The target is the bacterial UPF0173 metal-dependent hydrolase A2287_00770.

Here is its sequence: MTVEIKYLGHSAFLIIHNDHSILIDPFLVNSPISVNELNVQDILLTHAHGDHLGDSIEISKEKNATITAIFELANYCSSQGVNANGVNLGGKVPFSWGYAYWLPASHSSSTPEGNYGGSPASILLNIKGVSIYHAGDTGLHYDLKMIGEVYKPDIALLPIGSYYTMGINEAVIAAKWLGSSKVIPIHYNTFPIIQANPEEFKAKIESETKSNCIILKPGELYSV

And here is the starting nanobody, numbered sequentially along the chain: QVQLQESGGGLVQPGGSLRLSCAASGGTLSASRMSWVRQAPGEGREWVSSITWFSGYTFYADSVKGRFTIARDNVKNTLYLLMDSLKSDDTAVYYCAKEVFLESFAIVDHWGQGTQVTVSS

Structure prediction before any mutation:
């Protein structure tokens, strides 16, 4: 009866509990995980950029999985012939495994073709009483403090690659505000322009916050 | 682990046509933008055309608009470039490239080995 958090690389995660598998931001370039081996019912998207939308359309078609995303991104996905549900920021969205919120992120969102992708978002999901906060792509912003106070996520997945998102120093502040017991760095070292040392992040997290840092390589998992 | 192999190049007279192919093996293209890039002798690489793999949106450099057509075959996992009305300054090695996105910017993930196109009278 554990929740497993499997890192697939970049910002992609597979969340597993019993026979539920939830896929987040499945950009699987160079991931060790084969889609054919997955039993996926739900795909959750933070925003429309190609390194997050990723393989979602193909996976949705192949596995008959439903995509849930901010309204404009969901409509984009529906236009490609897949089942998609549109949501917006701040509402509780029920699922068979629990619920999720799409919450603010300080970023932008456009499809690979350059069309408007709706608000960029972070995602808080609650599966069997375990709350996991996927920050998506974001800079540091004060809604992270509100999110920590109101939703109290157990685990936070935080970008540290800098340039397009928070770097290490900003992500340490985000971790303090979120208050999660565990943090996992994401969105780093996938491309030359977003290089970061995850051991530096771990050292700062563990010395400057009450959180522990779990560094996952693509294909590795953390059990809750 | 994607491998890209171009074919279909050759010698053609001005005004002629060629169809280039780029076969992909060892991986998926679904999250990719596929591109043709050419390099003339002594020149830098010049972008020619792109297609987003799953949505099929096409883009062309001004120098080839109306003469070249990019296409893909999802079943064969193959990218094509149909070149019509060829000119001598189309002479180049043509490469196919698999691009992935970081944000809205495409970054080349893999290159093919190239195929020579020569347009001479």
């Amino acid at each position: 009866m554990t929740v497993e958090i499997k890192y697939l690389g970049h910002s992609a995660f597979l969340i597993i509990h019993n026979d539920h598998s939830i896929l987040i931001d499945p950009f699987l370039v160079n991931s060790p995980i084969s889609v054919n081996e997955l039993n996926v019912q739900d795909i959750l998207l933070t925003h429309a950029h190609g390194d997050h939308l990723g393989d979602s359309i193909e996976i949705s078609k192949e596995k008959n999985a439903t995509i849930t995303a901010i309204f404009e991104l969901a409509n984009y996905c529906s236009s490609q012939g897949v089942n998609a549900n549109g949501v917006n920021l701040g509402g509780k969205v029920p699922f068979s495994w629990g619920y999720a919120y799409w919450l603010p992120a300080s970023h932008s969102s456009s499809t690979p073709e350059g069309n408007y992708g709706g608000s960029p978002a972070s995602i808080l999901l609650n599966i069997k009483g375990v709350s996991i906060y996927h920050a998506g792509d974001t800079g540091l912003h004060y809604d992270l403090k509100m999110i920590g106070e109101v939703y109290k996520p157990d685990i936070a997945l935080l970008p540290i690659g800098s340039y397009y998102t928070m770097g290490i120093n900003e992500a340490v502040i985000a971790a303090k505000w979120l208050g999660s017991s565990k943090v996992i760095p994401i969105h780093y070292n996938t491309f030359p322009i977003i290089q970061a040392n995850p051991e530096e992040f771990k050292a700062k997290i563990e010395s400057e916050t009450k959180s522990n840092c779990i560094i996952l390589k693509p294909g590795e998992l953390y059990s809750v | 682990q994607v491998q890209l192999q171009e074919s279909g190049g050759g010698l053609v007279q001005p005004g002629g046509s060629l169809r280039l192919s780029c076969a992909a093996s060892g991986g998926t293209l679904s999250a990719s933008r596929m591109s043709w890039v050419r390099q003339a002798p002594g020149e830098g690489r010049e972008w020619v055309s792109s297609i987003t793999w799953f949505s099929g949106y096409t883009f062309y450099a001004d120098s080839v608009k109306g003469r070249f057509t990019i296409a893909r075959d999802n079943v064969k996992n193959t990218l094509y470039l149909l070149m019509d009305s060829l000119k001598s300054d189309d002479t180049a090695v043509y490469y196919c490239a698999k691009e992935v996105f970081l944000e809205s910017f495409a970054i080349v993930d893999h290159w093919g080995q190239g195929t020579q196109v020569t347009v001479s009278s």

Every structure and binding outcome that follows is computed, not measured.

Our first trial is F101→S, in the binder's CDR3, and the binder is now predicted to bind far less readily. The phenylalanine rests against G50 and P112, in two target loops. With serine, no reliable complex emerges, which suggests that a small polar group cannot fill the space the ring occupies. The starting design remains our best so far, the incumbent.

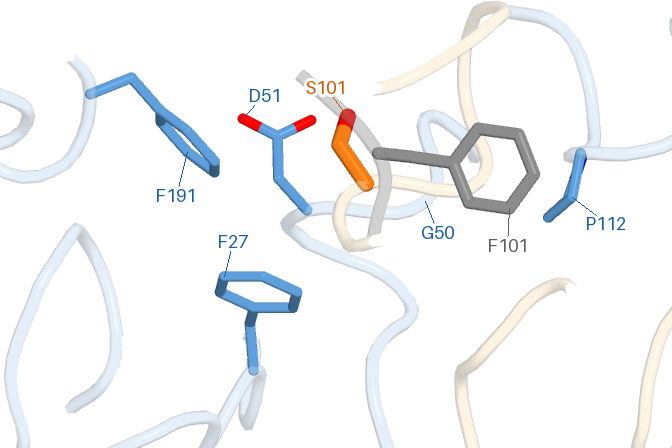
F101→S laid onto the earlier pose, with the old side chain gray, the new one orange, and target residues including G50 and P112 blue. In every panel, a dashed line is a polar contact in that particular model; the text follows the consensus of the predictions, so the two can differ.

Next, also in CDR3, comes E103→S, and honestly, the prediction looks like a big step backward. The glutamate hydrogen-bonds to the target's H49 and H107 and leans on its Y164, though it also sits near the like-charged D51 and D137. The serine variant cannot be placed with confidence, so those histidine bonds may be worth more than the repulsion costs. We keep E103.

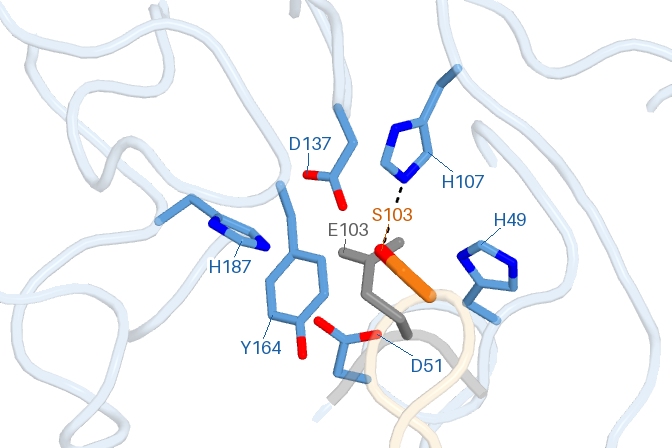
E103→S among target residues H49, D51, H107, D137 and Y164.

Pairing Y57→N in CDR2 with F101→I leaves us a far weaker predicted binder. In the incumbent, Y57 lies against the target's E113, and F101 against its G50 and P112. Without these rings there is no dependable pose, and we cannot divide the blame between them. Neither change stays.

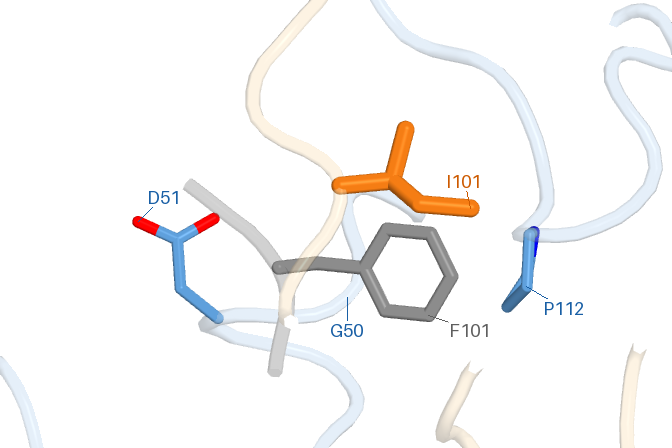
F101→I beside target residues G50, D51 and P112.

The modeled complex suggests that F105→I, in CDR3, tightens binding greatly over the incumbent. Phenylalanine only grazes the target's Y164, whereas isoleucine packs against it. Both are hydrophobic, so the likely difference is shape, with the compact, branched chain fitting better beside this loop. This variant becomes the incumbent.

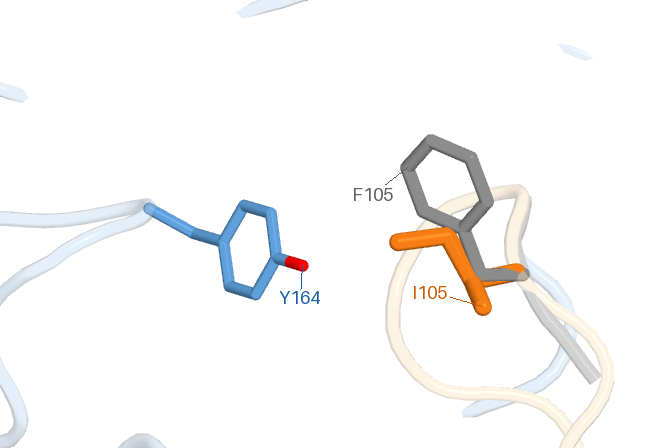
F105→I next to the target's Y164.

Make T52→I in CDR2 and A106→P in CDR3, and the binder is expected to bind more readily. Threonine just brushes the target's P112 and E113, while isoleucine settles onto the nonpolar ring of P112. Binder position 106 has no lasting target contact before or after, although proline might stiffen the loop. Either change could be responsible, and both go forward.

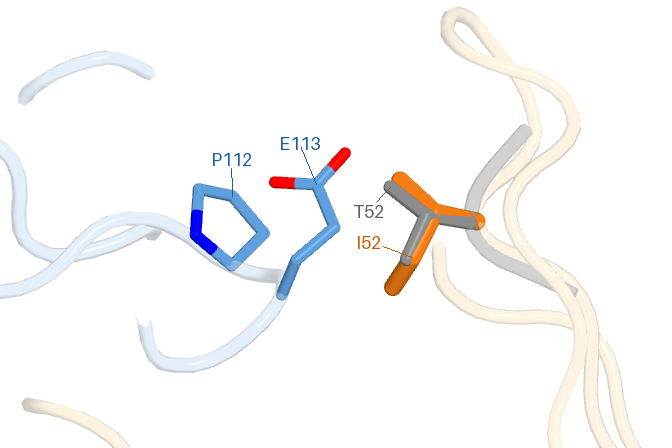
T52→I with target residues P112 and E113.

Now take A31→H in CDR1 with F54→S in CDR2. Honestly, this mutant looks like an improvement in the model. Histidine keeps alanine's contacts with the target's G54 and D55, adds a side-chain hydrogen bond to D55, and reaches its F27 and V29, while the binder's V100 lets go of V29.

At binder position 54, serine gives up the ring's packing on the target's Y76, Q80 and P112, but stays against I57 and hydrogen-bonds to Q80. We cannot credit either change alone, and both join the incumbent.

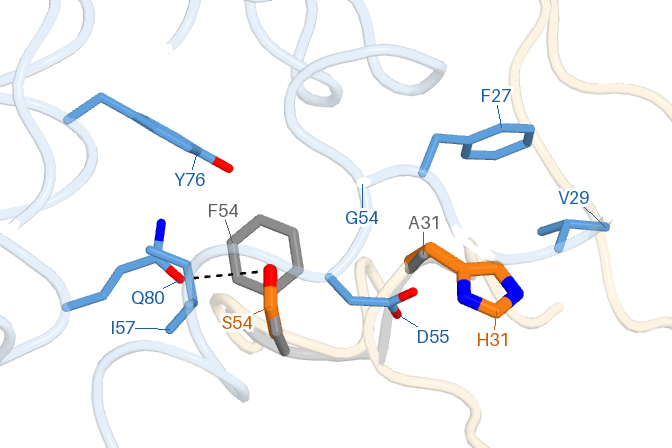
A31→H and F54→S with target residues including F27, V29, D55, I57 and Q80.

In CDR1, T28→R with S30→L leaves the nanobody a weaker binder, by prediction. Threonine's hydrogen bond to the target's E58 gives way to arginine salt bridges with E58 and E62. Leucine still touches E58, but loses serine's hydrogen bonds to it and to D55. Perhaps the salt bridges cannot repay that loss on this acidic helix. We discard the pair.

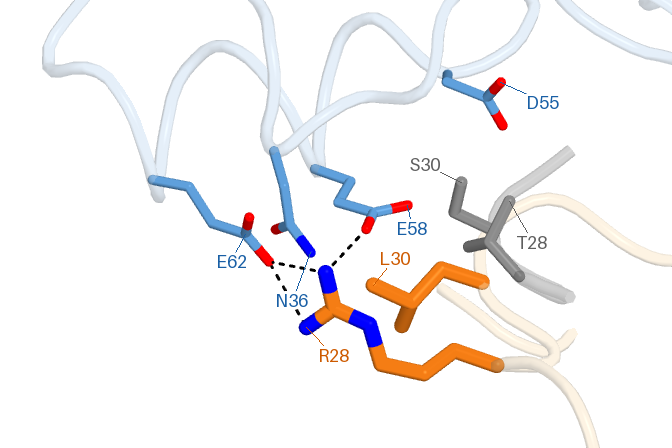
T28→R and S30→L near target residues D55, E58 and E62.

For S55→Y, in CDR2, the modeled complex suggests much looser binding than the incumbent's. Serine hydrogen-bonds to the target's E113 and, through the backbone, to its Q80. Tyrosine trades those bonds for packing against the target's Y76, Q80 and E113. The binder's V100 regains target V29, but its T28, S30 and H31 lose hydrogen bonds to the acidic helix, as though the bulky ring shifts the whole nanobody. Serine stays.

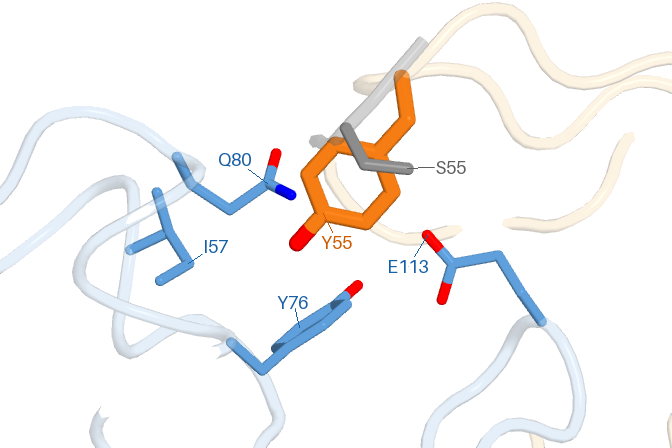
S55→Y among target residues I57, Y76, Q80 and E113.

Try S55→Q at the same spot, and the binder is predicted to engage the target far less readily. Glutamine hydrogen-bonds to the target's Y76 and Q80, but serine's bond to E113 and backbone bond to Q80 are gone. The binder's H31 also loses its backbone bond to target D55, and its I52 comes off target P112. Polarity is apparently not enough, and size may be the constraint. The incumbent stands.

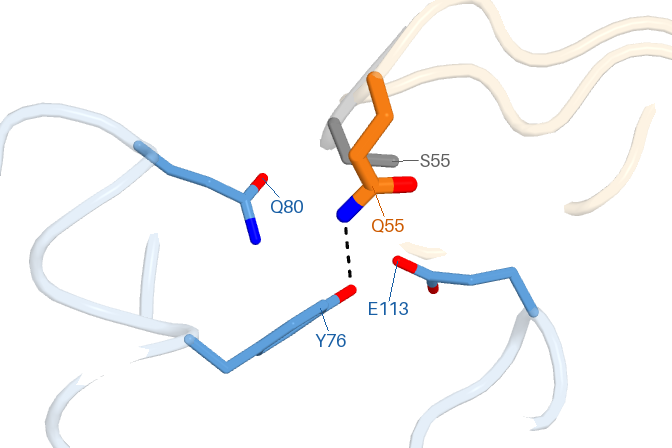
S55→Q with target residues Y76, Q80 and E113.

What about I52→F with I105→H? Honestly, the computed result looks like a step backward. Phenylalanine covers the target's P112 and E113, as isoleucine does in the incumbent, but histidine hardly reaches the target's Y164. That echoes the original phenylalanine at binder position 105 and hints that rings fit poorly there, though this trial does not isolate it. Both isoleucines remain.

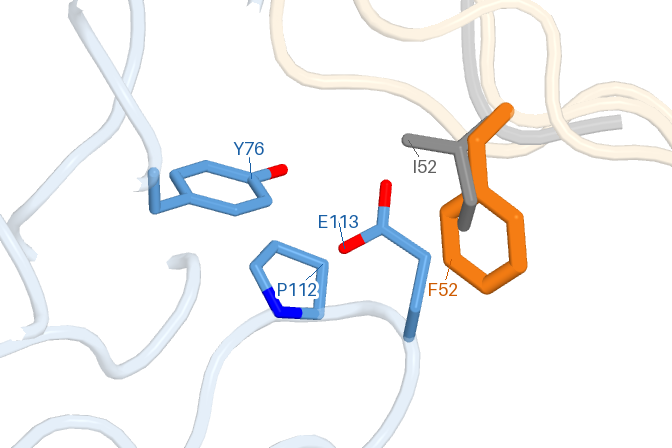
I52→F beside target residues Y76, P112 and E113.

Combining I52→F with E103→R leaves a much weaker binder in the prediction, with no trustworthy pose to inspect. Arginine might seem a match for the target's D51 and D137, but it is longer than glutamate and cannot accept hydrogen bonds from the target's histidines. That makes it a plausible culprit, although I52→F may contribute. We take neither.

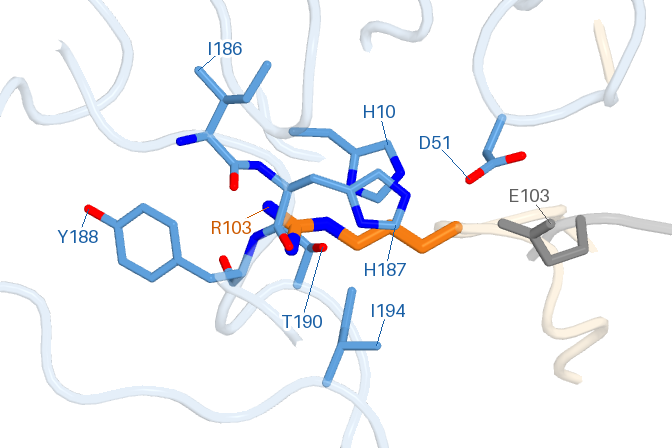
E103→R laid onto the earlier pose, near target residues including H10, D51 and H187.

The modeled complex suggests that E103→D leaves binding about where the incumbent has it. Aspartate keeps the hydrogen bond to the target's H107 and the backbone bond to its D51. It loses the bond to H49, but also escapes the charge of D51. Elsewhere, the binder's L102 gains target I194, while its S104 and I105 lose target S110 and Y164, respectively. Either acid seems to serve, and we stay with glutamate.

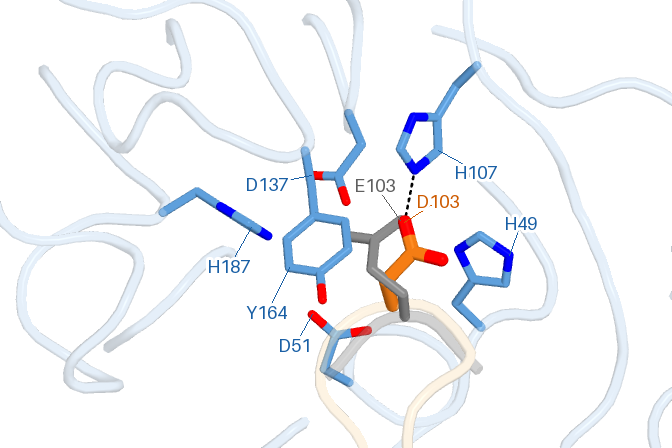
E103→D among target residues H49, D51, H107, D137 and Y164.

Put in S30→Q and S55→F, and the nanobody is expected to bind far less readily. In the incumbent, S30 hydrogen-bonds to the target's D55 and E58, and S55 to its Q80 and E113. The variant finds no convincing placement. This fits a size limit at binder position 55, though the glutamine may hurt too. Both serines stay.

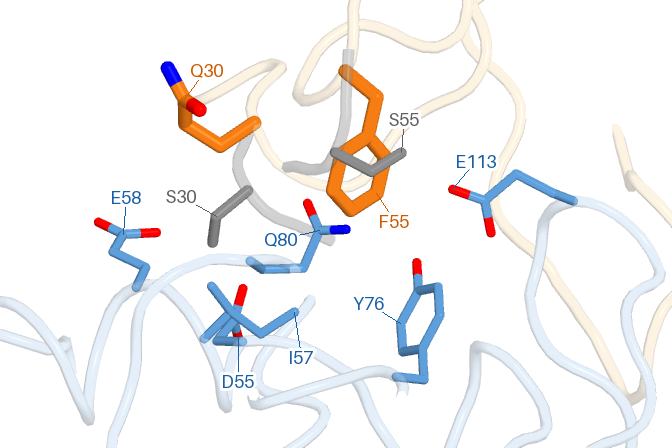
S30→Q and S55→F with target residues including D55, E58, Q80 and E113.

Then we have Y57→R with I105→P, which honestly looks like a large setback in the model. The original side chains rest on the target's E113 and Y164, respectively, and the new complex is too uncertain to show what replaces those contacts. A proline right beside the binder's P106 could distort CDR3, or the tyrosine ring may be missed. The incumbent holds.

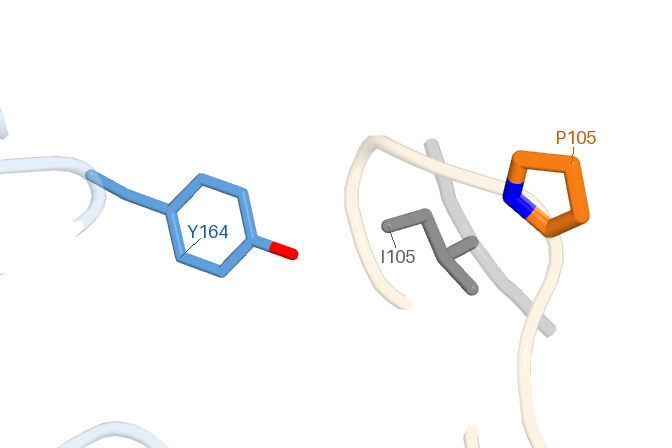
I105→P laid onto the earlier pose, next to the target's Y164.

In CDR3, V100→L with L102→F leaves us a weaker predicted binder. Leucine keeps the target's F27 and exchanges its F191 for V29. Phenylalanine keeps the target's Y164 and F191 and adds I193 and I194, but the binder's I105 slips off Y164. Extra bulk on this hydrophobic patch may disturb a neighbor's fit. Neither change goes forward.

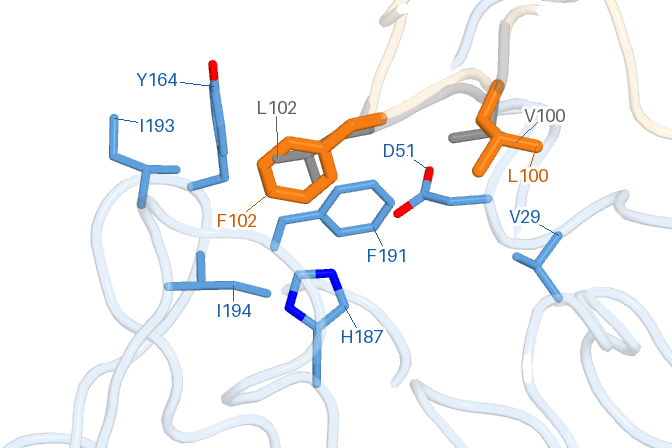
V100→L and L102→F with target residues including V29, Y164, F191, I193 and I194.

For L102→I, the modeled complex suggests essentially no change in binding against the incumbent. Isoleucine preserves leucine's packing on the target's Y164 and F191 and also reaches I194, with no evident benefit. The site seems to accept either isomer, and we keep leucine.

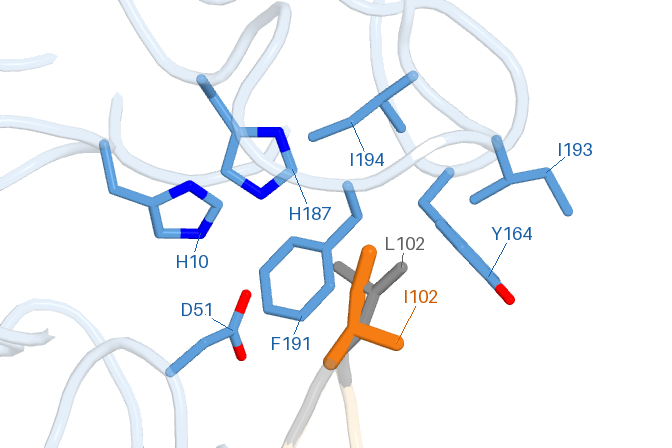
L102→I near target residues including Y164, F191 and I194.

So the best design overall carries A31→H, T52→I, F54→S, F105→I and A106→P. It is predicted to bind far better than the start, with a confidently modeled interface.

Here is its sequence: QVQLQESGGGLVQPGGSLRLSCAASGGTLSHSRMSWVRQAPGEGREWVSSIIWSSGYTFYADSVKGRFTIARDNVKNTLYLLMDSLKSDDTAVYYCAKEVFLESIPIVDHWGQGTQVTVSS

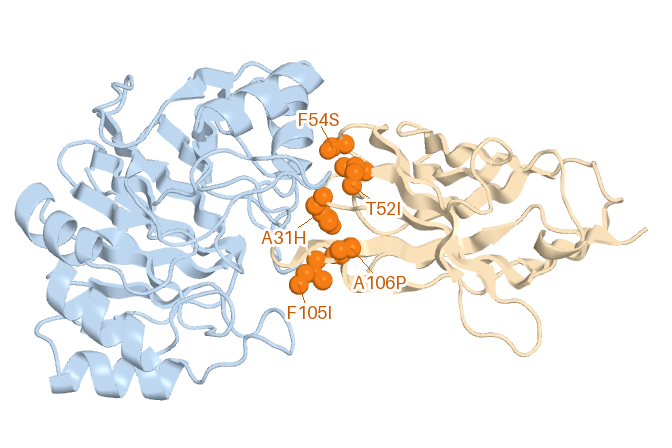
The whole final complex, with the target pale blue, the binder pale orange, and side chains that differ from the start as orange spheres.

What, then, does this target want? In the binder's CDR3, the predictions favor an aromatic ring at 101 and an acid at 103, facing the target's histidines. Around those, they favor moderately sized hydrophobic side chains: valine at 100, leucine or isoleucine at 102, and isoleucine at 105. Together with the binder's I107, these cover the target's F27, Y164 and F191.

In CDR1, they favor small hydrogen-bonding residues at 28 and 30 against the acidic helix, with histidine at 31. In CDR2, they favor isoleucine at 52, serine at 54 and tyrosine at 57. Those preferences all rest on paired changes, as does proline at 106, so the case for serine at binder position 55, tested alone, is firmer.

The predictions argue against enlarging that serine, removing the ring at 101 or giving up the acid at 103, and more tentatively against rings at 105 or added bulk at both 100 and 102. Above all, they give no reason to chase a new contact at the expense of the hydrogen bonds and packing already in place.